# Fitting a minibinder to an aromatic patch on a midge lipid-recognition protein

A phenylalanine on a loop, at the edge of a patch rich in aromatic rings, was the landmark of this site. The target was an MD-2-related lipid-recognition domain-containing protein from Chironomidae, and the binder was a 69-residue minibinder with an N-terminal loop and two helices.

Target sequence: MQKSLGVLILLALFHNGSCILTKMACRTSGNGTCVDPFCFVTPVNEKSNAANFGCGKLTRPLNKVQVKQQFYFKFFQSYIPFNIFPEVEWCSFVKNPNPFSYFNGIVNALKEKVPGFVHQCPYSGTDLQVKNLILVTSDLALWITGEYKLIYTIYDDIDPKILEVSARGIIKRN

Starting binder: NDFYNFMFGSKEGARQFLRFIRERLDEYKEYLEENADDDGDDDEYEEYKEEIEEFEEAFDEFEELLDAQ

Here is the predicted structure of the unmutated complex.
């Protein structure tokens, strides 16, 4: 019976809709910490795209890095911020995760879908690269159907914008 | 799944946002009614009405999902 229930849950998630990443953009401060920043979307199938983002190279090791998340919901012509999350220091979080943090969602998705990306600091060289990240509706189960913009900003005491990743996507439930 | 939710992993947080956005939608509907041209059958007004309905459906669907938690 557990096997049958698990199959039913998977089928329900498969029939519940899609999460389609439509657009990505990167910005940096230009201070040279993140060399050759990249952000792009690659098609996977009719109902999903893969996210690709990062730095071609980090010019120094990162041992203390703040991560800021900004989530927006599109309401007619405007993007309305709907969550203001506390900033998280990545290196401390990876070393001693807070099991009640909202930040676990993205960290767990990265651990599952981009093996080897999440590791204890320092981050150096080509370590800040995420390729072929595919999110499905089960990852976003309690999101309202609609269009979203997500902005992740990575910075430290030396560089106020090592990498800013902006992503737009559409969640539909069918 | 609460940690994948854009609310602080909280059904109450999700309900608070839903209440907020429905109120904004109601205010927008009132604005459109106050500024509607009585002869206005233009596509812009009808387009806004369709968007309002799509949002109401999305909000109703989301509320049902929250209630099923």
């Amino acid at each position: 019976m557990q096997k049958s229930l698990g199959v039913l849950i998977l089928l329900a998630l498969f029939h519940n809709g899609s999460c389609i990443l439509t657009k990505m953009a990167c910005r940096t401060s230009g201070n040279g910490t993140c060399v050759d920043p990249f952000c792009f979307v690659t098609p996977v199938n009719e109902k999903s795209n893969a996210a690709n983002f990062g730095c071609g190279k980090l010019t120094r090791p990162l041992n203390k890095v703040q991560v800021k998340q900004q989530f927006y919901f599109k309401f007619f012509q405007s993007y309305i911020p709907f969550n203001i999350f506390p900033e998280v220091e990545w290196c401390s979080f990876v070393k001693n995760p807070n099991p009640f943090s909202y930040f676990n969602g993205i960290v767990n998705a990265l651990k599952e879908k981009v093996p080897g990306f999440v590791h204890q600091c320092p981050y150096s060289g080509t370590d800040l690269q995420v390729k072929n990240l595919i999110l499905v509706t089960s990852d976003l189960a309690l999101w309202i159907t609609g269009e979203y913009k997500l902005i992740y900003t990575i910075y430290d005491d030396i560089d106020p914008k090592i990498l800013e990743v902006s992503a737009r996507g559409i969640i539909k439930r069918n | 799944n609460d940690f994948y939710n854009f609310m602080f992993g909280s059904k109450e947080g999700a309900r608070q946002f839903l209440r907020f956005i429905r109120e904004r939608l109601d205010e927008y509907k009132e604005y459109l009614e106050e500024n509607a041209d009585d002869d206005g059958d233009d596509d812009e007004y009808e387009e806004y009405k369709e968007e309002i309905e799509e949002f109401e459906e999305a909000f109703d669907e989301f509320e049902e999902l929250l209630d099923a938690q």

All structures and outcomes here were computed, and none was confirmed by experiment. Each candidate was made from, and compared with, the best design so far, called the baseline. Substitutions are always in the binder, and the residues they contact are the target's.

## 1. Met7 to Gln and Phe55 to Tyr

Met7, in the loop, lay against the target's Phe82, while Phe55, on helix 2, sat among Phe73, Phe75 and Phe76. The pair gave what was likely a better binder than the starting design, and became the baseline.

The pose shifted, and Gln7 only grazed Asn83. Tyr55 kept the aromatic packing and added hydrogen bonds to the backbone of Lys74 and Phe76. A hydroxyl anchoring an already well-placed ring is a plausible source of the gain, though it was never tested alone.

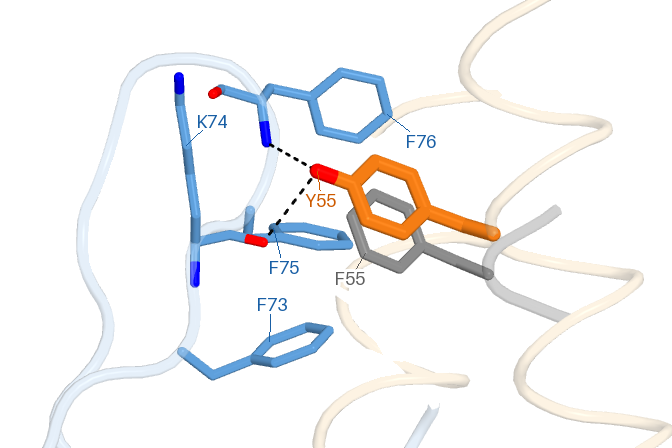
Phe55 to Tyr beside the target's Phe73, Lys74, Phe75 and Phe76, with the old side chain gray, the new one orange and target residues blue. The close-ups each come from a single predicted structure, whose polar contacts are dashed; only those that persist from model to model count as bonds in the text.

## 2. Gln7 to Val and Leu25 to Arg

Gln7 brushed Asn83, and Leu25, on helix 1, packed against Phe75 and Phe76. This candidate's predicted affinity was lower, so the baseline stood.

In a shifted pose, Val7 met Phe82 and Trp143 and the binder's Phe6 reached Gly105, but its Phe3 left Pro81. Arg25 kept only Phe75. Trading a compact hydrocarbon for a charge beside these rings may have cost more than the loop gained.

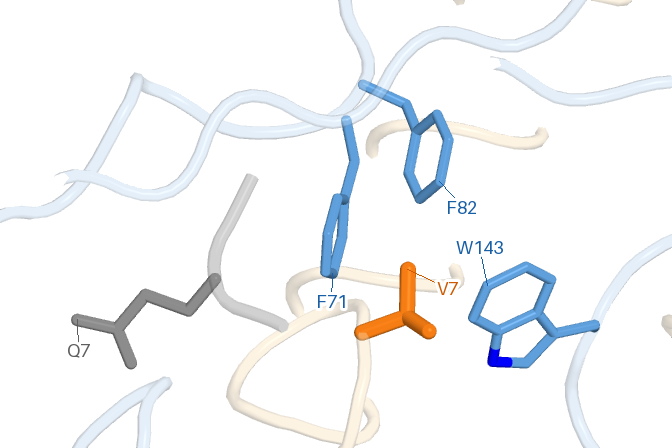
Gln7 to Val near the target's Phe71, Phe82 and Trp143, with the old binder laid onto the new pose.

## 3. Tyr4 to Lys and Tyr28 to Glu

Tyr4, in the loop, made slight contact with Phe82, and Tyr28, on helix 1, rested on Phe76. The variant was predicted to gain a great deal of affinity, and both substitutions were carried forward.

The pose moved again. Lys4 had no lasting partner, Glu28 lay against both Phe75 and Phe76, and the binder's Gln69 reached Leu142. Glutamate's methylenes can pack on a ring while its charge stays in water, but the gain could also have come from Lys4 or the repositioning.

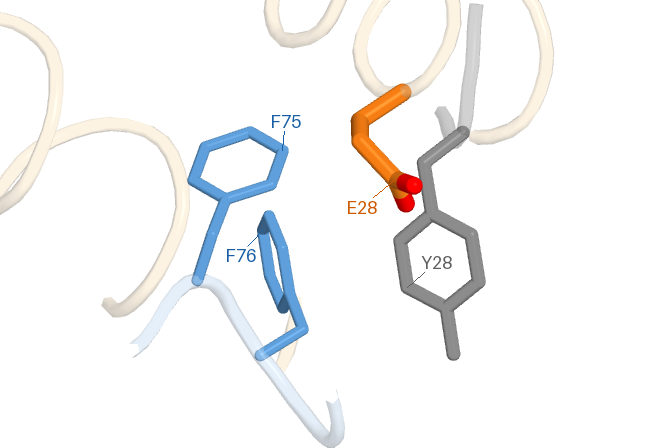
Tyr28 to Glu beside the target's Phe75 and Phe76.

## 4. Phe20 to Ile and Glu28 to Asp

On helix 1, Phe20 skimmed Ile80, and Glu28 covered Phe75 and Phe76. With these substitutions, computed affinity fell sharply, and neither was kept.

Ile20 made no persistent contact, and Asp28 scarcely reached the two rings. The binder's Ile21 picked up Phe73, but its Gln69 lost Leu142. Aspartate keeps the charge with one methylene fewer, which suggests that reach mattered at position 28, although losing the Phe20 ring may have contributed.

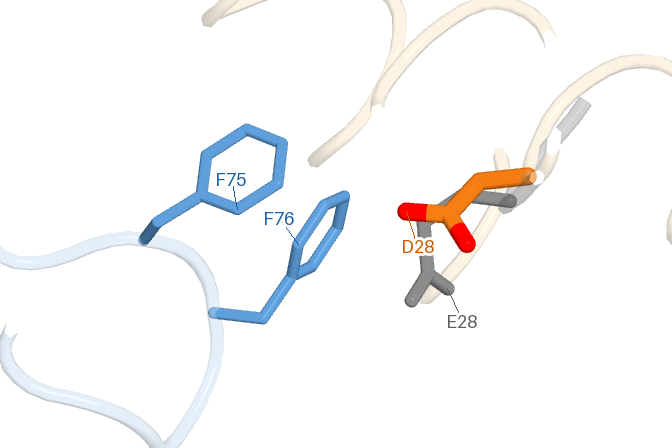
Glu28 to Asp beside the target's Phe75 and Phe76.

## 5. Glu61 to Leu and Leu66 to Val

On helix 2, Glu61 hydrogen-bonded to Thr145 and lay against Arg173, while Leu66 just touched Leu142. The candidate performed far worse in the prediction and was dropped.

No reliable binding pose emerged, so there were no new contacts to read. Leucine cannot replace the hydrogen bond, and β-branched valine is a poorer helix former, so either substitution could have done harm.

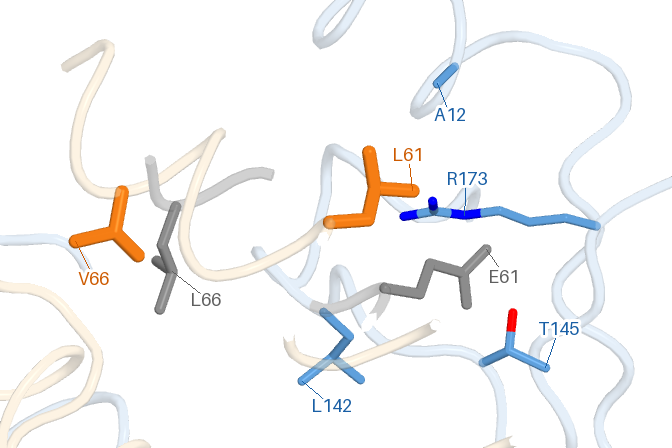
Glu61 to Leu and Leu66 to Val, with the target's Ala12, Leu142, Thr145 and Arg173.

## 6. Leu25 to Ile and Phe62 to Ile

Leu25 leaned on Phe75 and Phe76, and Phe62, on helix 2, spanned Leu142, Trp143 and Ile144. The binder's modelled hold loosened greatly, and the baseline was retained.

Again the binder could not be placed with confidence. Both positions remained hydrophobic, so shape probably mattered: isoleucine branches close to the backbone and lacks the broad face of a ring.

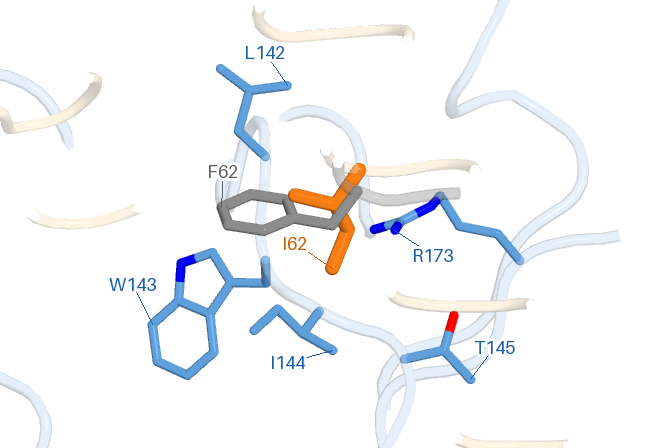
Phe62 to Ile near the target's Leu142, Trp143, Ile144, Thr145 and Arg173, with the variant laid onto the earlier design's pose.

## 7. Glu28 to Asn and Leu66 to Phe

Glu28 packed against Phe75 and Phe76, and Leu66 sat at the fringe of Leu142. The result was likely a much poorer binder, and it was set aside.

The pose was too uncertain to interpret. Asparagine, like aspartate, may have been too short at position 28. However, both replacements of Leu66 had also accompanied an uncertain pose, so the blame could not be assigned.

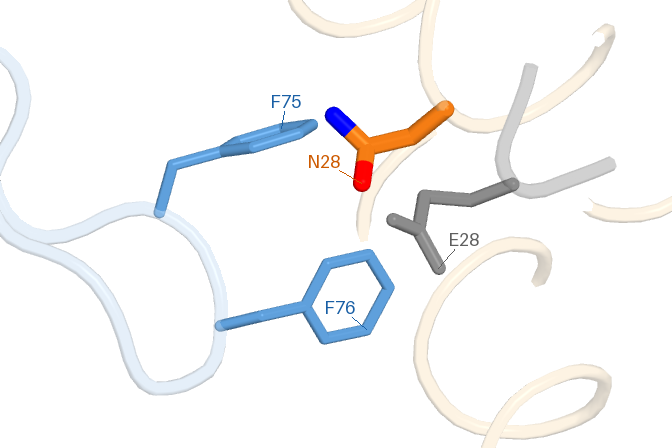
Glu28 to Asn beside the target's Phe75 and Phe76.

## 8. Phe8 to Tyr and Ile21 to Leu

Phe8, in the loop, rested on Phe82, and Ile21, on helix 1, touched Phe75. The variant's affinity appeared higher in the prediction, making it the new baseline.

Tyr8 packed against Phe82 and Ile84, paired its backbone with that of Asn83, and hydrogen-bonded to the backbone of Leu142. Leu21 lay against Phe73, and the binder's Phe17 gained Ile80. The tyrosine may have tied the loop down while leucine improved the helix's fit, but their shares were not separated.

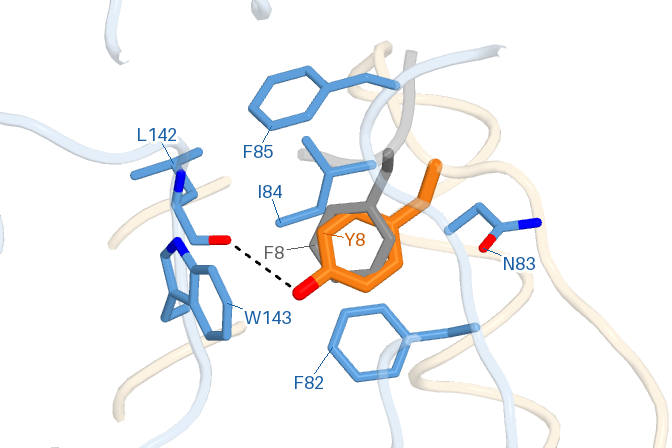
Phe8 to Tyr among the target's Phe82, Asn83, Ile84, Phe85, Leu142 and Trp143.

## 9. Arg24 to Leu and Tyr48 to His

Arg24, on helix 1, lay along Phe75, and Tyr48, on helix 2, met Phe76. The variant was expected to keep about the same affinity, and the baseline stayed.

Leu24 and His48 retained those partners. Apparently Phe75 needed no positive charge here, and a smaller ring served Phe76 adequately.

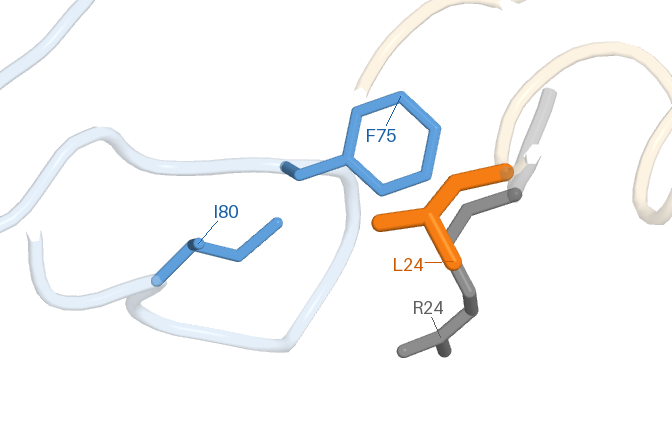
Arg24 to Leu near the target's Phe75 and Ile80.

## 10. Phe6 to Ala and Ala58 to Asn

Phe6, in the loop, formed a backbone hydrogen bond with Asn83, and Ala58, on helix 2, abutted Thr145. Predicted affinity stayed roughly where it was, and the pair was not adopted.

Ala6 lost that bond and only brushed Ile84, while Asn58 remained against Thr145. The bond seemed dispensable, perhaps because Tyr8 also secured the loop.

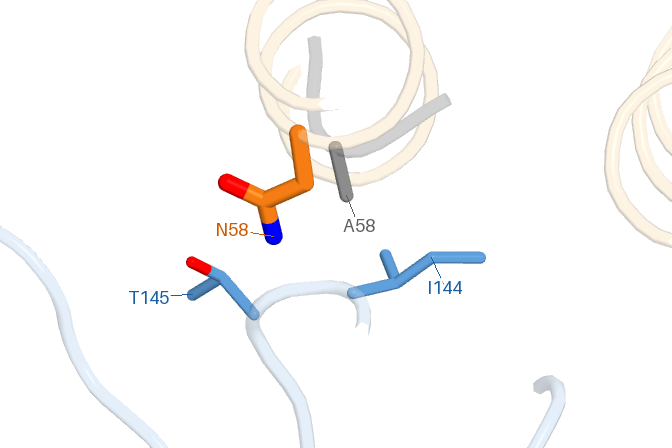
Ala58 to Asn beside the target's Ile144 and Thr145.

## 11. Arg24 to Leu and Tyr45 to Leu

Arg24 contacted Phe75, whereas Tyr45, on helix 2, had no regular partner on the target. The candidate's computed performance was on par with the baseline, which remained in place.

Leu24 again packed against Phe75, and Leu45 stayed clear of the interface. This supported the idea that position 24 mainly supplied hydrocarbon surface.

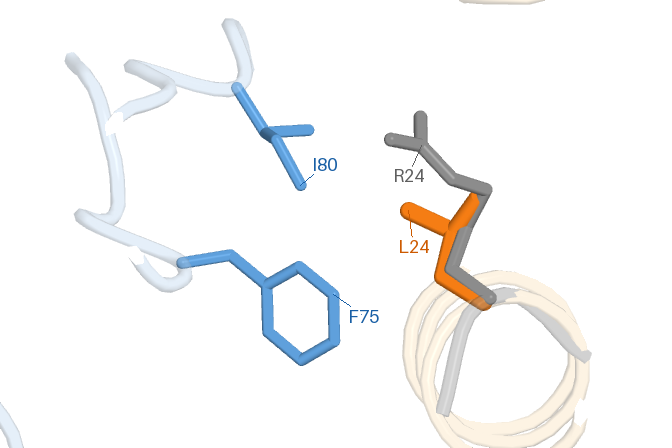
Arg24 to Leu, with the target's Phe75 and Ile80.

## 12. Phe3 to Met and Ile52 to Glu

Phe3, in the loop, covered Ile80 and Pro81, and Ile52, on helix 2, pressed against Phe76. The predicted hold weakened markedly, and the candidate was discarded.

Met3 kept only Pro81. Glu52 still touched Phe76, but the binder's Glu28 lost Phe75. A carboxylate in this hydrophobic cluster probably paid a price for shedding water, and may have disturbed Glu28.

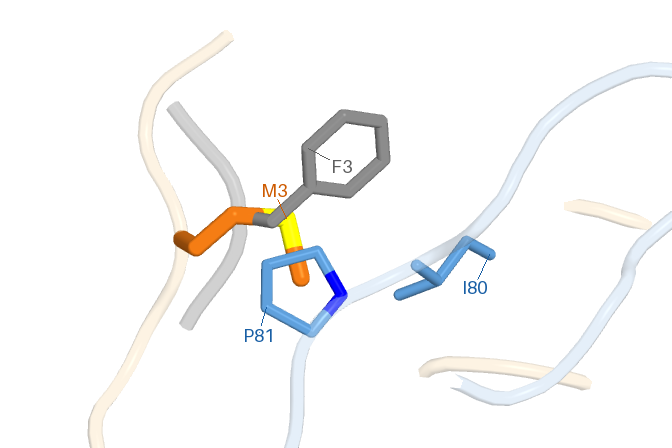
Phe3 to Met beside the target's Ile80 and Pro81, with the old binder laid onto the new pose.

## 13. Phe3 to Ser and Ala58 to Asn

Phe3 lay over Ile80 and Pro81, and Ala58 faced Thr145. This binder was likely comparable to the baseline and did not replace it.

Ser3 hardly reached Pro81, the binder's Phe6 gained Phe82, and Asn58 added a hydrogen bond to the Thr145 backbone. That the Phe3 ring could be spared pointed to Glu52 as the likelier liability in candidate 12.

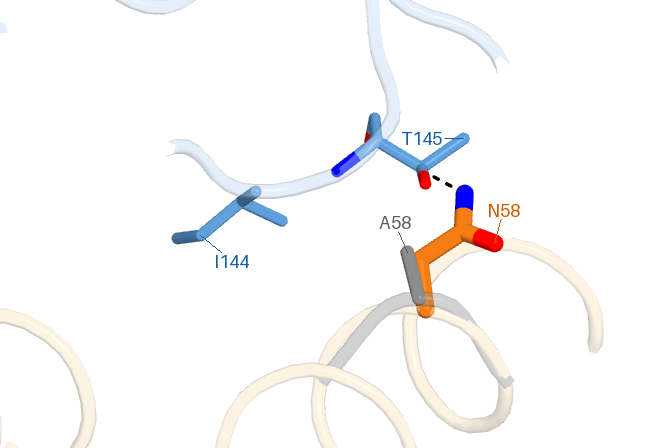
Ala58 to Asn, with the target's Ile144 and Thr145.

## 14. Phe3 to Lys and Phe6 to His

Phe3 touched Ile80 and Pro81, and the backbone of Phe6 paired with Asn83. Modelled affinity seemed essentially the same, so nothing was carried forward.

Lys3 made no sustained contact, and His6 merely grazed Ile84. Both original interactions vanished without evident cost, suggesting that this end of the loop contributed little.

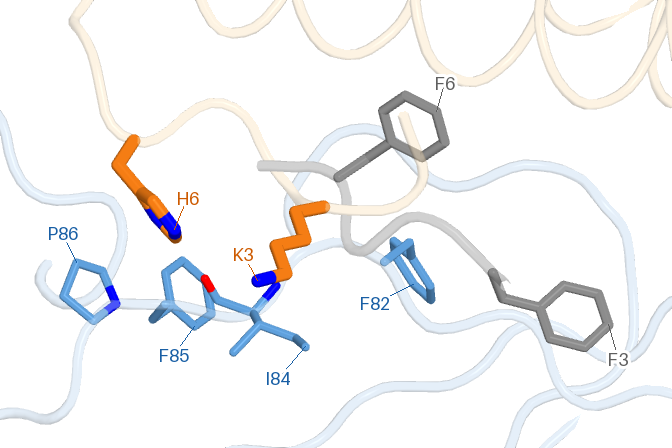
Phe6 to His and Phe3 to Lys near the target's Phe82, Ile84, Phe85 and Pro86, with the old binder laid onto the new pose.

## 15. Phe17 to Met and Phe62 to Tyr

Phe17, on helix 1, nestled among Phe73, Ile80, Phe82 and Ile144, while Phe62 lay across Leu142, Trp143 and Ile144. The variant was predicted to lose affinity and was not kept.

Met17 found no stable contact, whereas Tyr62 kept its partners but gained no hydrogen bond. The binder's Phe6 lost its bond to Asn83, and its Glu28 lost Phe75. Vacating the central hydrophobic spot was the likelier cause, though an unpaired hydroxyl may also have hurt.

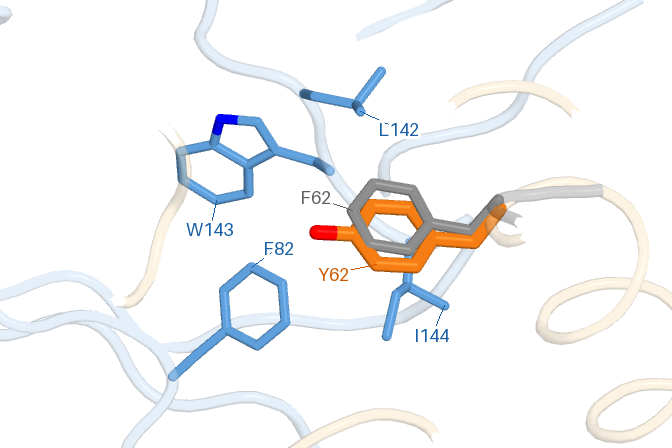
Phe62 to Tyr near the target's Phe82, Leu142, Trp143 and Ile144.

## 16. Gly9 to Met and Glu61 to Leu

Gly9, in the loop, lightly touched Asn83, Ile84 and Tyr102, and Glu61 engaged Thr145 and Arg173. With this pair, predicted affinity fell, and the baseline held.

Met9 packed against Ile84 and Tyr102, with a backbone hydrogen bond to the latter. Leu61 touched Arg173 and Asn174 but lost the Thr145 bond. The binder's Phe6 and Phe20 also let go of Asn83 and Ile80, respectively. Both Leu61 candidates had lost ground, hinting that glutamate suited this polar corner.

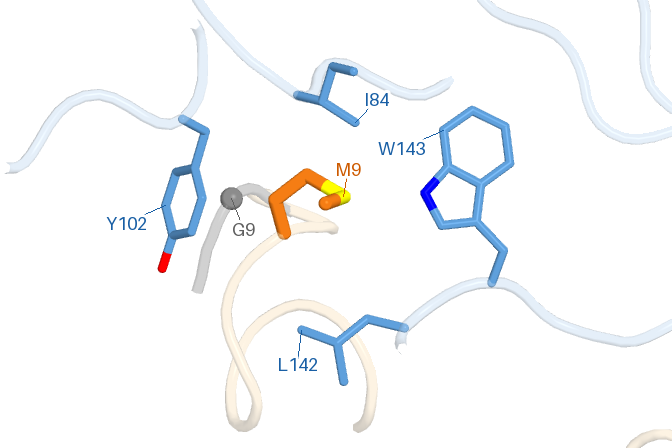
Gly9 to Met near the target's Ile84, Tyr102, Leu142 and Trp143.

## 17. Arg24 to Lys and Leu65 to Phe

Arg24 rested on Phe75, and Leu65, on helix 2, on Arg173. The candidate performed about as well as the baseline in the prediction and was not adopted.

Lys24 preserved the packing, presumably through its methylenes. Phe65 made no consistent contact, so the Leu65 interaction was probably peripheral.

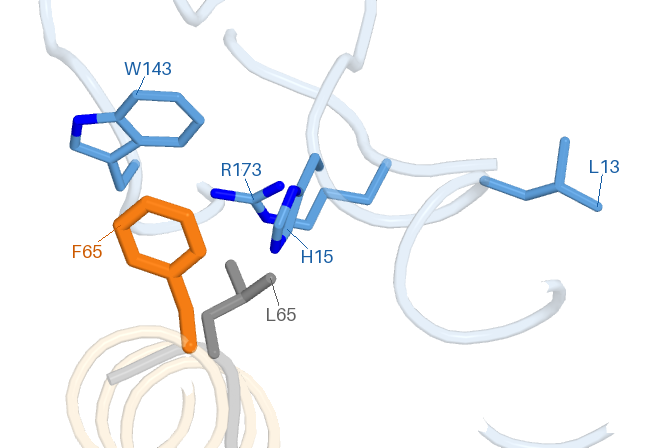
Leu65 to Phe, with the target's Leu13, His15, Trp143 and Arg173.

## What this target wants from a binder

The best design was candidate 8, carrying Lys4, Gln7, Tyr8, Leu21, Glu28 and Tyr55. It had a confidently modelled interface and was predicted to bind far better than the starting design.

Final binder: NDFKNFQYGSKEGARQFLRFLRERLDEEKEYLEENADDDGDDDEYEEYKEEIEEYEEAFDEFEELLDAQ

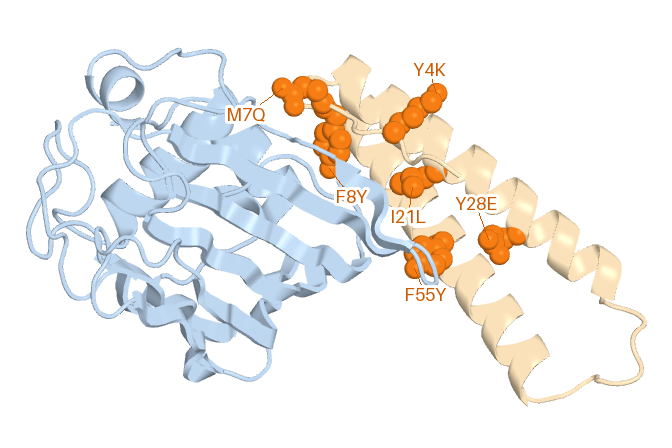
The final complex, with the target pale blue, the binder pale orange and side chains that differ from the start as orange spheres.

With the caveat that substitutions always came in pairs, the predictions favored a hydrophobic face anchored by hydrogen bonds. Around the target's Phe73, Phe75 and Phe76, that meant leucines at binder positions 21 and 25, Ile52 and Phe59, with the reach of Glu28 at the rim. Phe17 filled the center, Phe62 covered Leu142 through Ile144, and Glu61 suited Thr145 and Arg173. Tyrosines at 8 and 55 combined ring packing with bonds to the target's backbone.

Binder positions 3, 6, 24, 45, 48, 58 and 65 tolerated change. The predictions argued against charge at 25 or 52, short polar side chains at 28, leucine at 61, and replacing Phe17 or Phe62, and gave reason for caution with Phe20 and Leu66.